Designing a minibinder against a GNAT family acetyltransferase

The target is an acetyltransferase (GNAT) family protein from the Rhizobium/Agrobacterium group.

Target sequence: MLLVPATTADIGDIVELVNKAYRDENPKGGWTDERELLAGPRIGEERLADMIAHENCVVLLCRRYEDAKLIGCVAVKEMEHGMWHLSLLAVDPALQAAGLGRAILTAAEKYVLEREGRSIQITVIGLRKSLLEWYVRRGYAQTGVIEVFPYDDESVGTPLRQDLSLIVLRKSLDRPTSLRSRETYF

Starting binder: MSERRRRALEVAEEYLSGKISKEEAKRRLREIFKEAGWKFPEKYFERIKYKNAKSQMRALFFLEYI

Here is the predicted structure of the unmutated complex.
Amino acid sequence: MLLVPATTADIGDIVELVNKAYRDENPKGGWTDERELLAGPRIGEERLADMIAHENCVVLLCRRYEDAKLIGCVAVKEMEHGMWHLSLLAVDPALQAAGLGRAILTAAEKYVLEREGRSIQITVIGLRKSLLEWYVRRGYAQTGVIEVFPYDDESVGTPLRQDLSLIVLRKSLDRPTSLRSRETYF
Amino acid sequence: MSERRRRALEVAEEYLSGKISKEEAKRRLREIFKEAGWKFPEKYFERIKYKNAKSQMRALFFLEYI
Repeated sequence: MLLVPATTADIGDIVELVNKAYRDENPKGGWTDERELLAGPRIGEERLADMIAHENCVVLLCRRYEDAKLIGCVAVKEMEHGMWHLSLLAVDPALQAAGLGRAILTAAEKYVLEREGRSIQITVIGLRKSLLEWYVRRGYAQTGVIEVFPYDDESVGTPLRQDLSLIVLRKSLDRPTSLRSRETYF
Repeated sequence: MSERRRRALEVAEEYLSGKISKEEAKRRLREIFKEAGWKFPEKYFERIKYKNAKSQMRALFFLEYI
């Protein structure tokens, strides 16, 4: 799978996809659905423009070959010491069952490895237990660090609960991982 | 709010109010970013033009959750 870096021309498509996956009308359709935890859009055009403009950050796109429809995305941001932060992994909810989320994550990890990244960090809302388990199955381990949810930052949405937290997970991208191996068998 | 994020907001406020130079602001922000394990976005900082320190620091320090 090839992921293509976003430009500002892609912002409208990304906003639509991300808000559909996280906050929108699909009844229980997206595994990233946060409608019971946060109200309002997951991300707006201004925030995306800032991310795309940030020289250490790239938003990677998965477009369907046949019609160029945006069907998935993921953001990666280079940190210090070979660590990268991964965020905004979103999949068209209609395509979730096809394993597209796993395929996009694998491609993003390869993108990071190709740029000499050694590890990937994510932060997950702690109440999203099934999402946490999904990442654990993908080799992400809880670090024991729990960050305070940014209640004073309305750009991430309007909290519907007061018990939100951000759980930090990390995955080492050392060379012998199964994601790096030539084990391409079914 | 994290202690490092609060310190960064103070630097941005001092800079945008004219109390410190751009170079002094960058020096202090680089130190804060390094302590956090983050790369300081030099080019982005030079281009960003927000109305106030809070908006500017949100754009600089934002880590999207998954």

Every structure and binding outcome here is a computational prediction, and none has been measured.

Step 1. The substitution F62M replaces a ring in the binder's tail that lies against the target's R47, while its backbone hydrogen-bonds to K77. Predicted binding is essentially unchanged, and the starting design remains the running best. The methionine settles against the target's D50, M51 and H54, and binder Y50 loses its hydrogen bond to D50. These changes may roughly cancel.

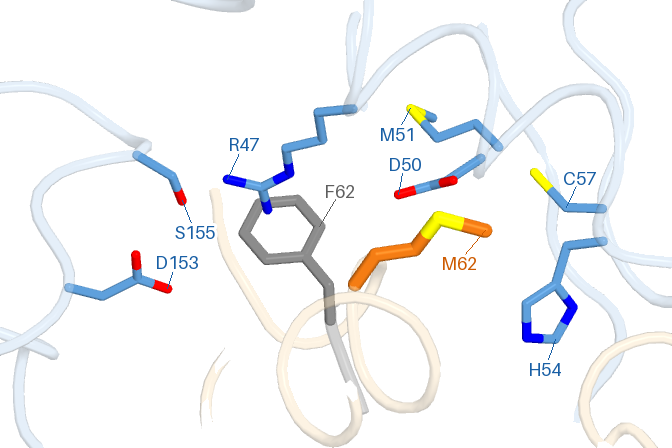
F62M near target R47, D50, M51 and H54, with the old side chain gray, the new one orange and target residues blue. In every panel, a dashed line is a polar contact in that particular model; the text goes by what most predictions agree on, which may be fewer bonds.

Step 2. L63Y and E64L alter neighbors in the tail. L63 rests on the target's K77 and H85, and E64 forms salt bridges with its R42 and R47. Predicted binding is reduced, and the pair is dropped. The variant cannot be placed reliably on the target. Leucine has no charge to offer the arginines, a plausible cause, though the bulkier tyrosine could contribute.

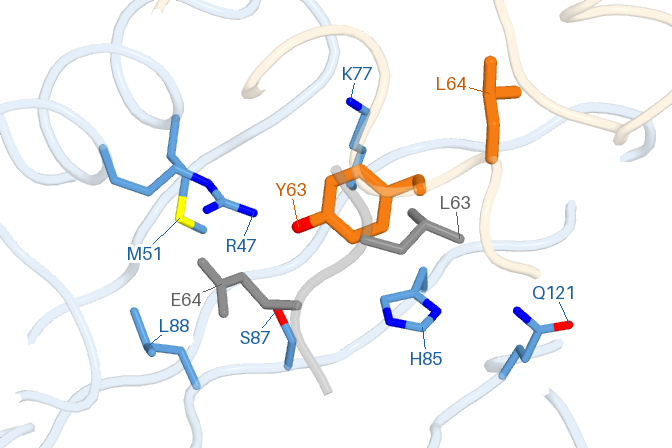
L63Y and E64L near target R47, M51, K77 and H85.

Step 3. E64L is now paired with W38L, which shrinks a loop tryptophan lying on the target's M79. Predicted binding is sharply reduced, so neither is kept. Again no dependable complex emerges. The substitution shared with step 2 casts suspicion on the lost salt bridges, without clearing W38L.

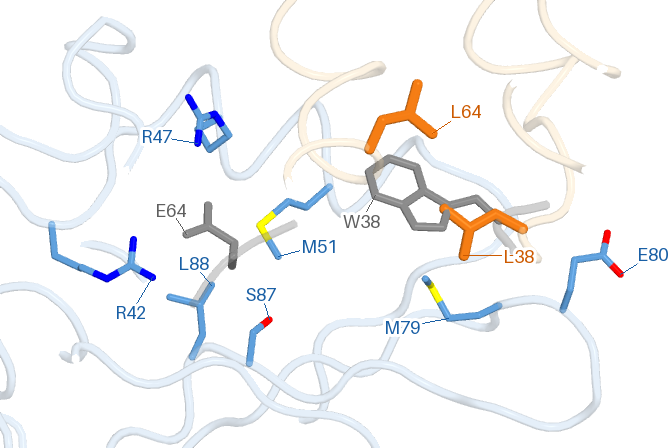
E64L and W38L overlaid on the earlier design's pose, with target R42, R47 and M79.

Step 4. L63T comes with Y65E. L63 touches the target's K77 and H85, while Y65 hydrogen-bonds to R23 and E34 and nestles against T123, I125, V156 and L166. The result is a large reduction in predicted binding, and the running best stands. The pose is uncertain, but glutamate seems a poor substitute for a ring among largely nonpolar neighbors and the acidic E34.

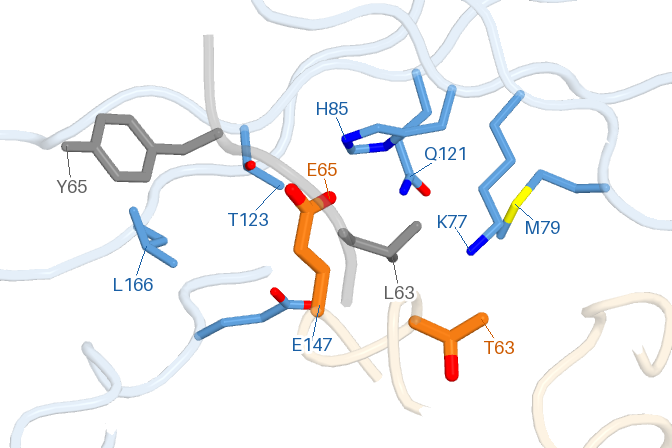
Y65E and L63T overlaid on the earlier design's pose, with target K77, H85, T123 and L166.

Step 5. K43R and Q56M fall in the binder's third and fourth helices. K43 leans on the target's E55 and hydrogen-bonds to it through the backbone, whereas Q56 has no steady partner on the target. Predicted binding is improved, making this the running best. R43 keeps the backbone bond, M56 still makes no lasting contact, and binder F62 gains packing against the target's K77. These small shifts do not clearly explain the gain.

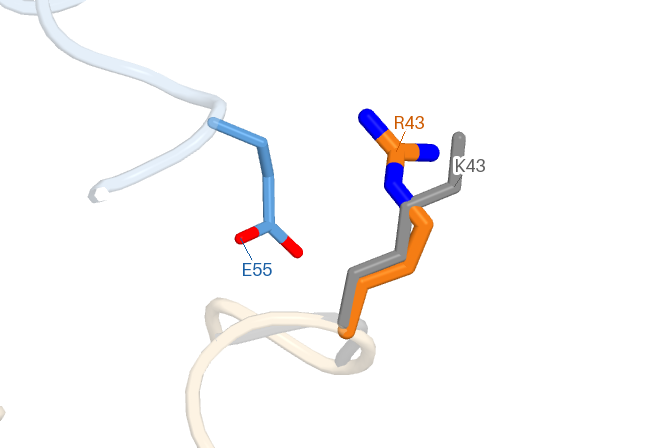
K43R beside target E55.

Step 6. K39E reverses the charge of a loop lysine that forms a salt bridge with the target's E78, and Y65S removes the ring lying against I125, V156 and L166. Predicted binding is greatly reduced, and both are discarded. No trustworthy pose is found. A glutamate could be repelled by the target's E78 and E80, and serine is probably too small to replace tyrosine.

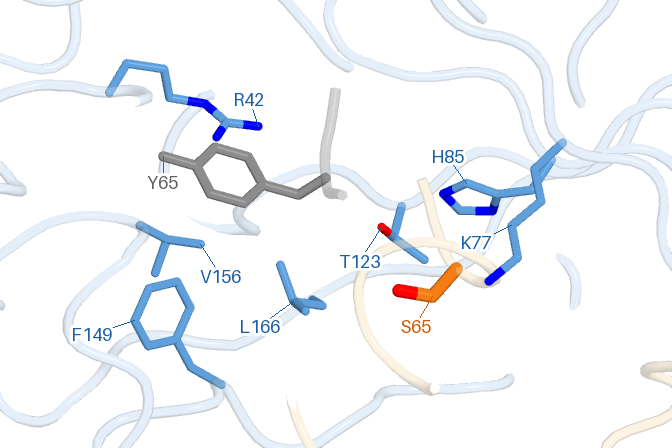
Y65S overlaid on the earlier design's pose, with target R42, T123, V156 and L166.

Step 7. Y65S returns alongside W38L and L63F, at positions that touch the target's M79 and H85, respectively. Predicted binding is reduced, and the step 5 design stays. L38 still reaches M79, and F63 trades H85 for a backbone hydrogen bond to the target's R47. S65 only grazes T123 and L166, and binder I66 slips off L86 and S87. A loosened tail is the likely cost, though no single substitution can be blamed.

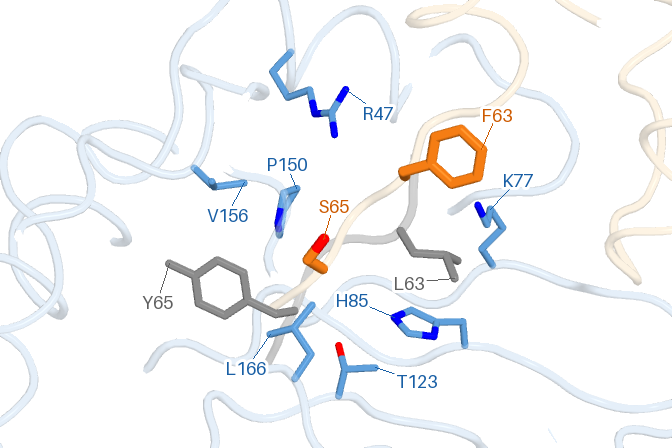
Y65S and L63F near target R47, H85, T123 and L166.

Step 8. K39I, Y44N and L63M arrive together. K39 lies along the target's N56, E78, M79 and E80, Y44 hydrogen-bonds to its D50, and L63 rests on its H85. Here predicted binding is improved, and all three join the running best. I39 keeps the packing without the E78 salt bridge, suggesting that the charge is dispensable. N44 gives up D50, but its small amide hydrogen-bonds to the target's backbone at A53 and E55. M63 stays on H85. Which substitution helps most is unresolved.

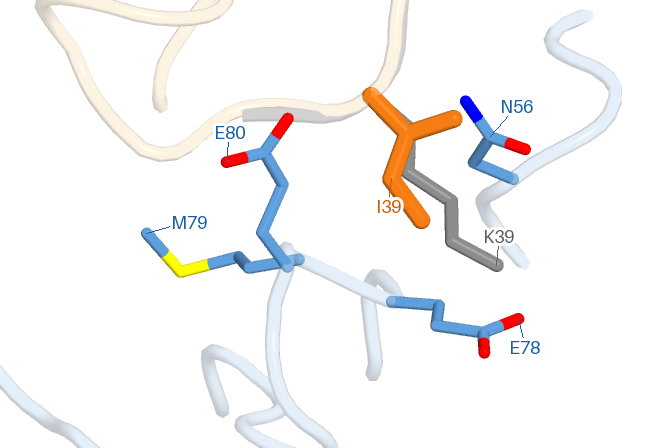
K39I beside target N56, E78, M79 and E80.

Step 9. L60E changes a fourth-helix leucine whose backbone hydrogen-bonds to the target's H54. Predicted binding is reduced by a wide margin, so leucine stays. That bond survives, but binder I39 loses its hydrogen bond to the target's N56, and binder N44 loses contacts with H54 and E55. The leucine may help hold these neighboring parts of the binder in place.

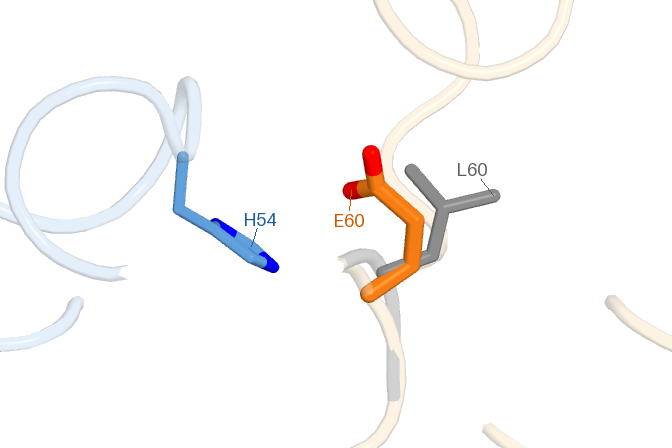
L60E beside target H54.

Step 10. L16K and K54R alter binder helix positions that have no consistent contact with the target. With predicted binding about unchanged, the running best is retained. Neither new side chain engages the target, and minor contacts elsewhere come and go, as might be expected of substitutions outside the interface.

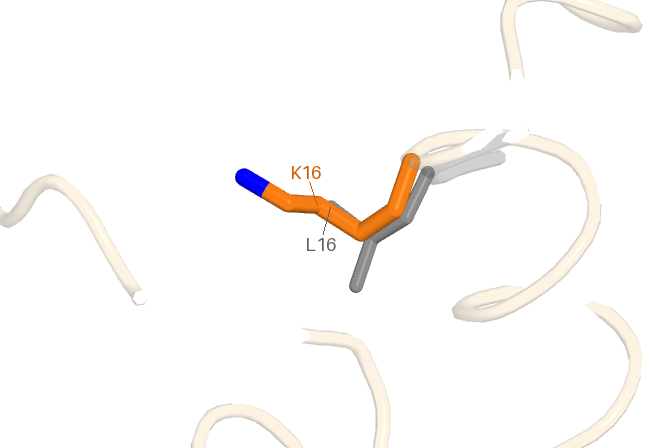
L16K, with no target residue close enough to be drawn.

Step 11. M1I and L60R replace residues whose backbones hydrogen-bond to the target's D152 and H54, respectively. A large reduction in predicted binding follows, and neither is carried forward. The variant has no reliable placement. Taken with step 9, this hints that position 60 dislikes either charge, although M1I clouds the comparison.

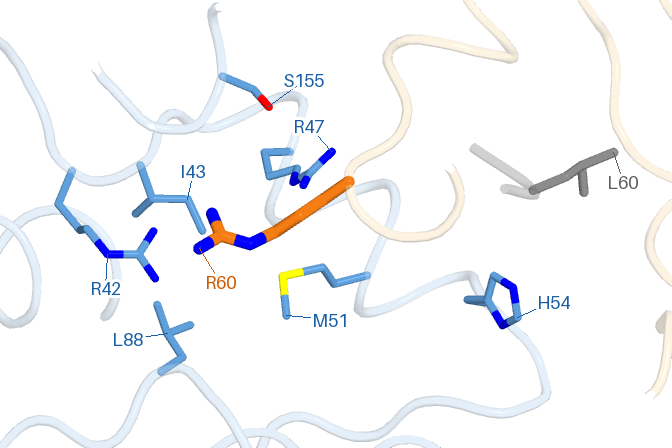
L60R overlaid on the earlier design's pose, with target R42, R47, M51 and H54.

Step 12. F62Y adds a hydroxyl to a ring that now sits against the target's M51, H54, C57 and K77. Predicted binding is improved, and the variant becomes the running best. Y62 retains the backbone hydrogen bond to K77 but not the steady packing, while binder Y65 gains packing against the target's E34 and T123. The gain belongs to this substitution, and may come indirectly from a better-seated tail.

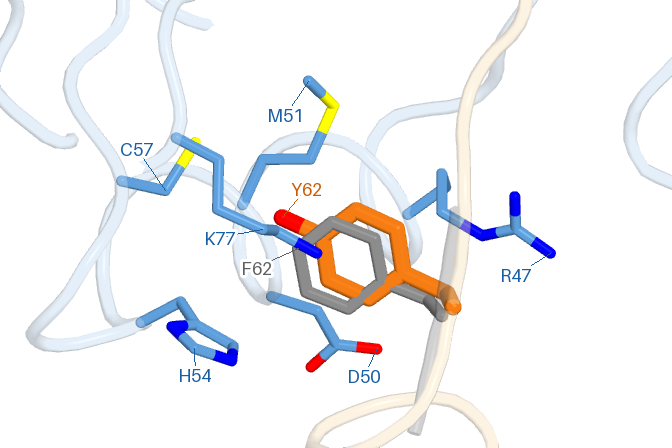
F62Y near target M51, H54, C57 and K77.

Step 13. Y65L and I66R change the end of the binder. Y65 hydrogen-bonds to the target's E34 and R42, and I66 tucks against L86, S87, T123, V124 and Y135 while pairing backbones with T123. Predicted binding is reduced, so the original residues stay. L65 loses the bonds to E34 and R42. R66 leaves the isoleucine's site and forms a salt bridge with E34, but lies close to the target's positive R23 and R42. Lost packing and repulsion probably outweigh the new bridge.

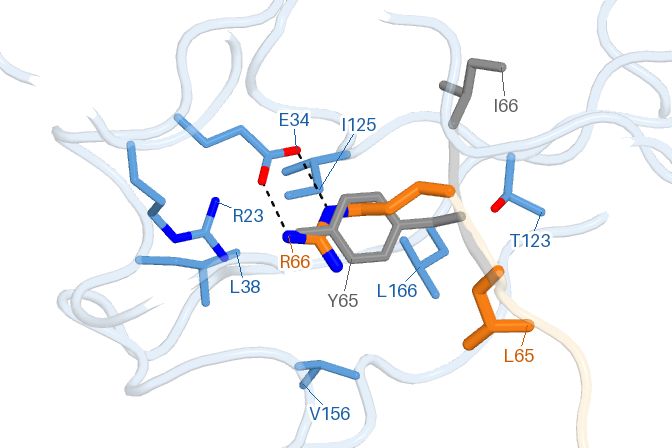
I66R and Y65L near target R23, E34, T123, I125 and L166.

Step 14. R43F, Y62H and I66L replace residues that contact, in turn, the target's E55, its K77 and the site around V124 and Y135. Predicted binding is heavily reduced, and the set is dropped. With no credible pose, the cause is unclear. Even leucine might fit the isoleucine's site poorly, but either of the other substitutions could be responsible.

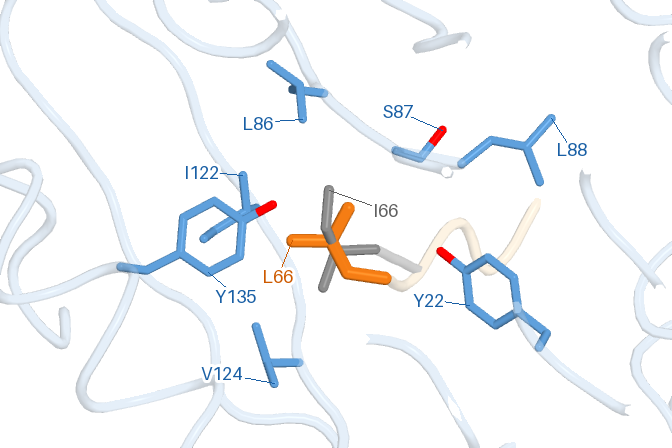
I66L near target Y22, L86, V124 and Y135.

Step 15. F61G strips the side chain from a tail residue with no steady target contact. Predicted binding is reduced, and phenylalanine is kept. The pose shifts: G61 takes over the backbone hydrogen bond to the target's K77 from binder Y62, and binder M63 leaves the target's H85. Glycine's flexibility may let the tail slip out of alignment.

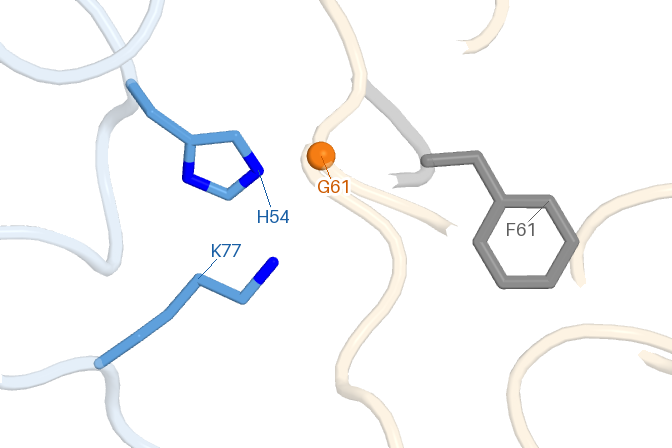
F61G near target H54 and K77.

Step 16. G37P, Y62F and E64K act on a glycine that pairs backbones with the target's E80, the tyrosine bonded to K77, and the glutamate bridging R42 and R47. Predicted binding is steeply reduced, leaving the running best in place. The complex cannot be modelled with confidence, and each change is suspect. Proline lacks a backbone hydrogen to donate, Y62F undoes step 12, and lysine would bring a positive charge toward the target's arginines.

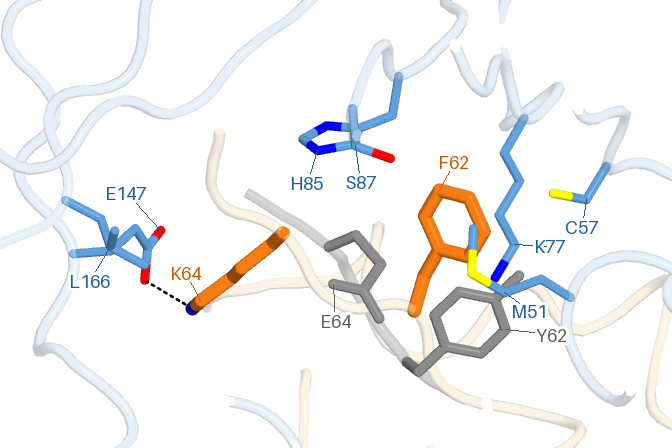
E64K and Y62F near target M51, C57, K77 and H85.

Step 17. Y62F is combined with R58E and L60Y. R58 only brushes the target's R47, while the backbones of L60 and Y62 bond to its H54 and K77. Predicted binding is reduced, and none is adopted. E58 remains peripheral, Y60 bonds to K77 instead of H54, and F62 regains its packing. However, binder Y65 loses a hydrogen bond to the target's R42, and binder I66 loses packing on T123. As in step 12, the seating of the tail's end may matter more than packing at 62.

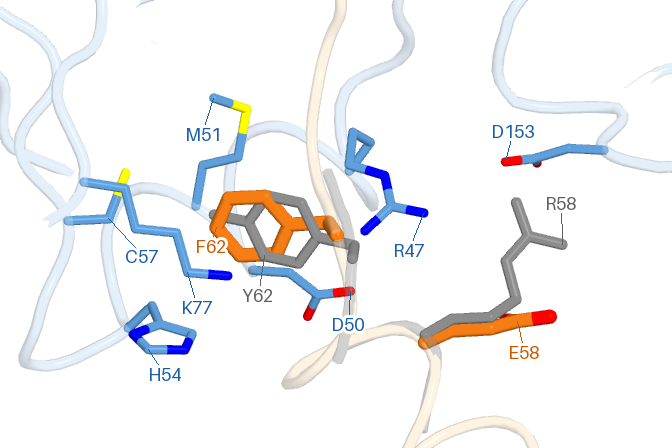
Y62F and R58E near target R47, M51, H54 and K77.

Step 18. F61G, at a position without a steady target partner, is paired with I66R, which removes the isoleucine lodged against the target's V124 and Y135. Predicted binding is reduced, and both are set aside. G61 again takes the K77 bond from binder Y62, and R66 ends up against the target's like-charged R42. The problems suspected in steps 13 and 15 appear to recur.

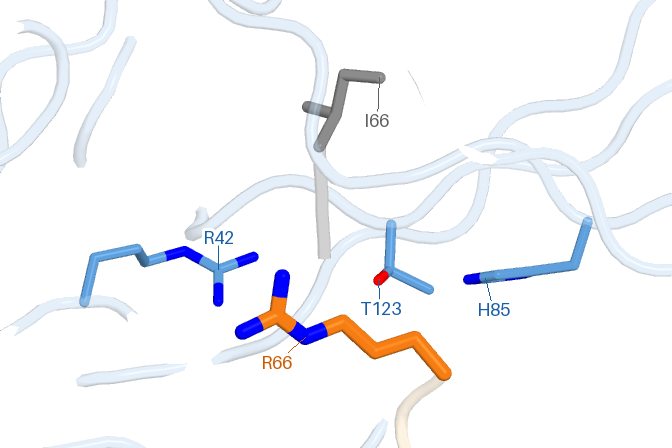
I66R with the old binder overlaid on the new pose, near target R42, H85 and T123.

The overall best is the step 12 design, carrying K39I, K43R, Y44N, Q56M, F62Y and L63M. Its predicted binding is greatly improved over the start, and its interface is modelled with confidence.

Final binder: MSERRRRALEVAEEYLSGKISKEEAKRRLREIFKEAGWIFPERNFERIKYKNAKSMMRALFYMEYI

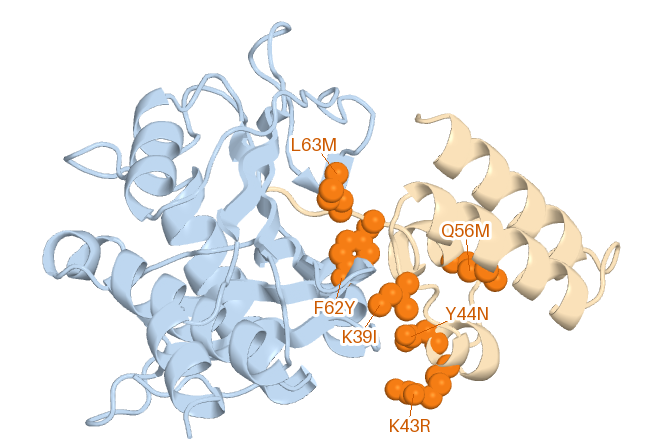
The final complex, with the target pale blue, the binder pale orange and side chains that differ from the start as orange spheres.

The predictions favor a binder anchored by its tail. They prefer an acidic residue at 64 facing the target's R42 and R47, a tyrosine at 65 that hydrogen-bonds to E34 and R42 while covering I125, V156 and L166, and an isoleucine at 66 against L86, V124 and Y135. Every variant altering these positions has reduced predicted binding, though each also carries another substitution. Just upstream, single substitutions support leucine over glutamate at 60, phenylalanine over glycine at 61, and tyrosine over phenylalanine at 62. Methionine at 63 is compatible with the target's H85.

Binder residues 37 to 44 provide a second grip. The favored arrangement has G37 pairing backbones with the target's E80, W38 and a nonpolar I39 lying on M79, and E42, R43 and a small polar N44 hydrogen-bonding around E55. The evidence here also comes from combined substitutions.

The predictions argue against charge at 60, glycine at 61, a small or acidic residue at 65, and positive side chains at 64 or 66, near the target's arginines.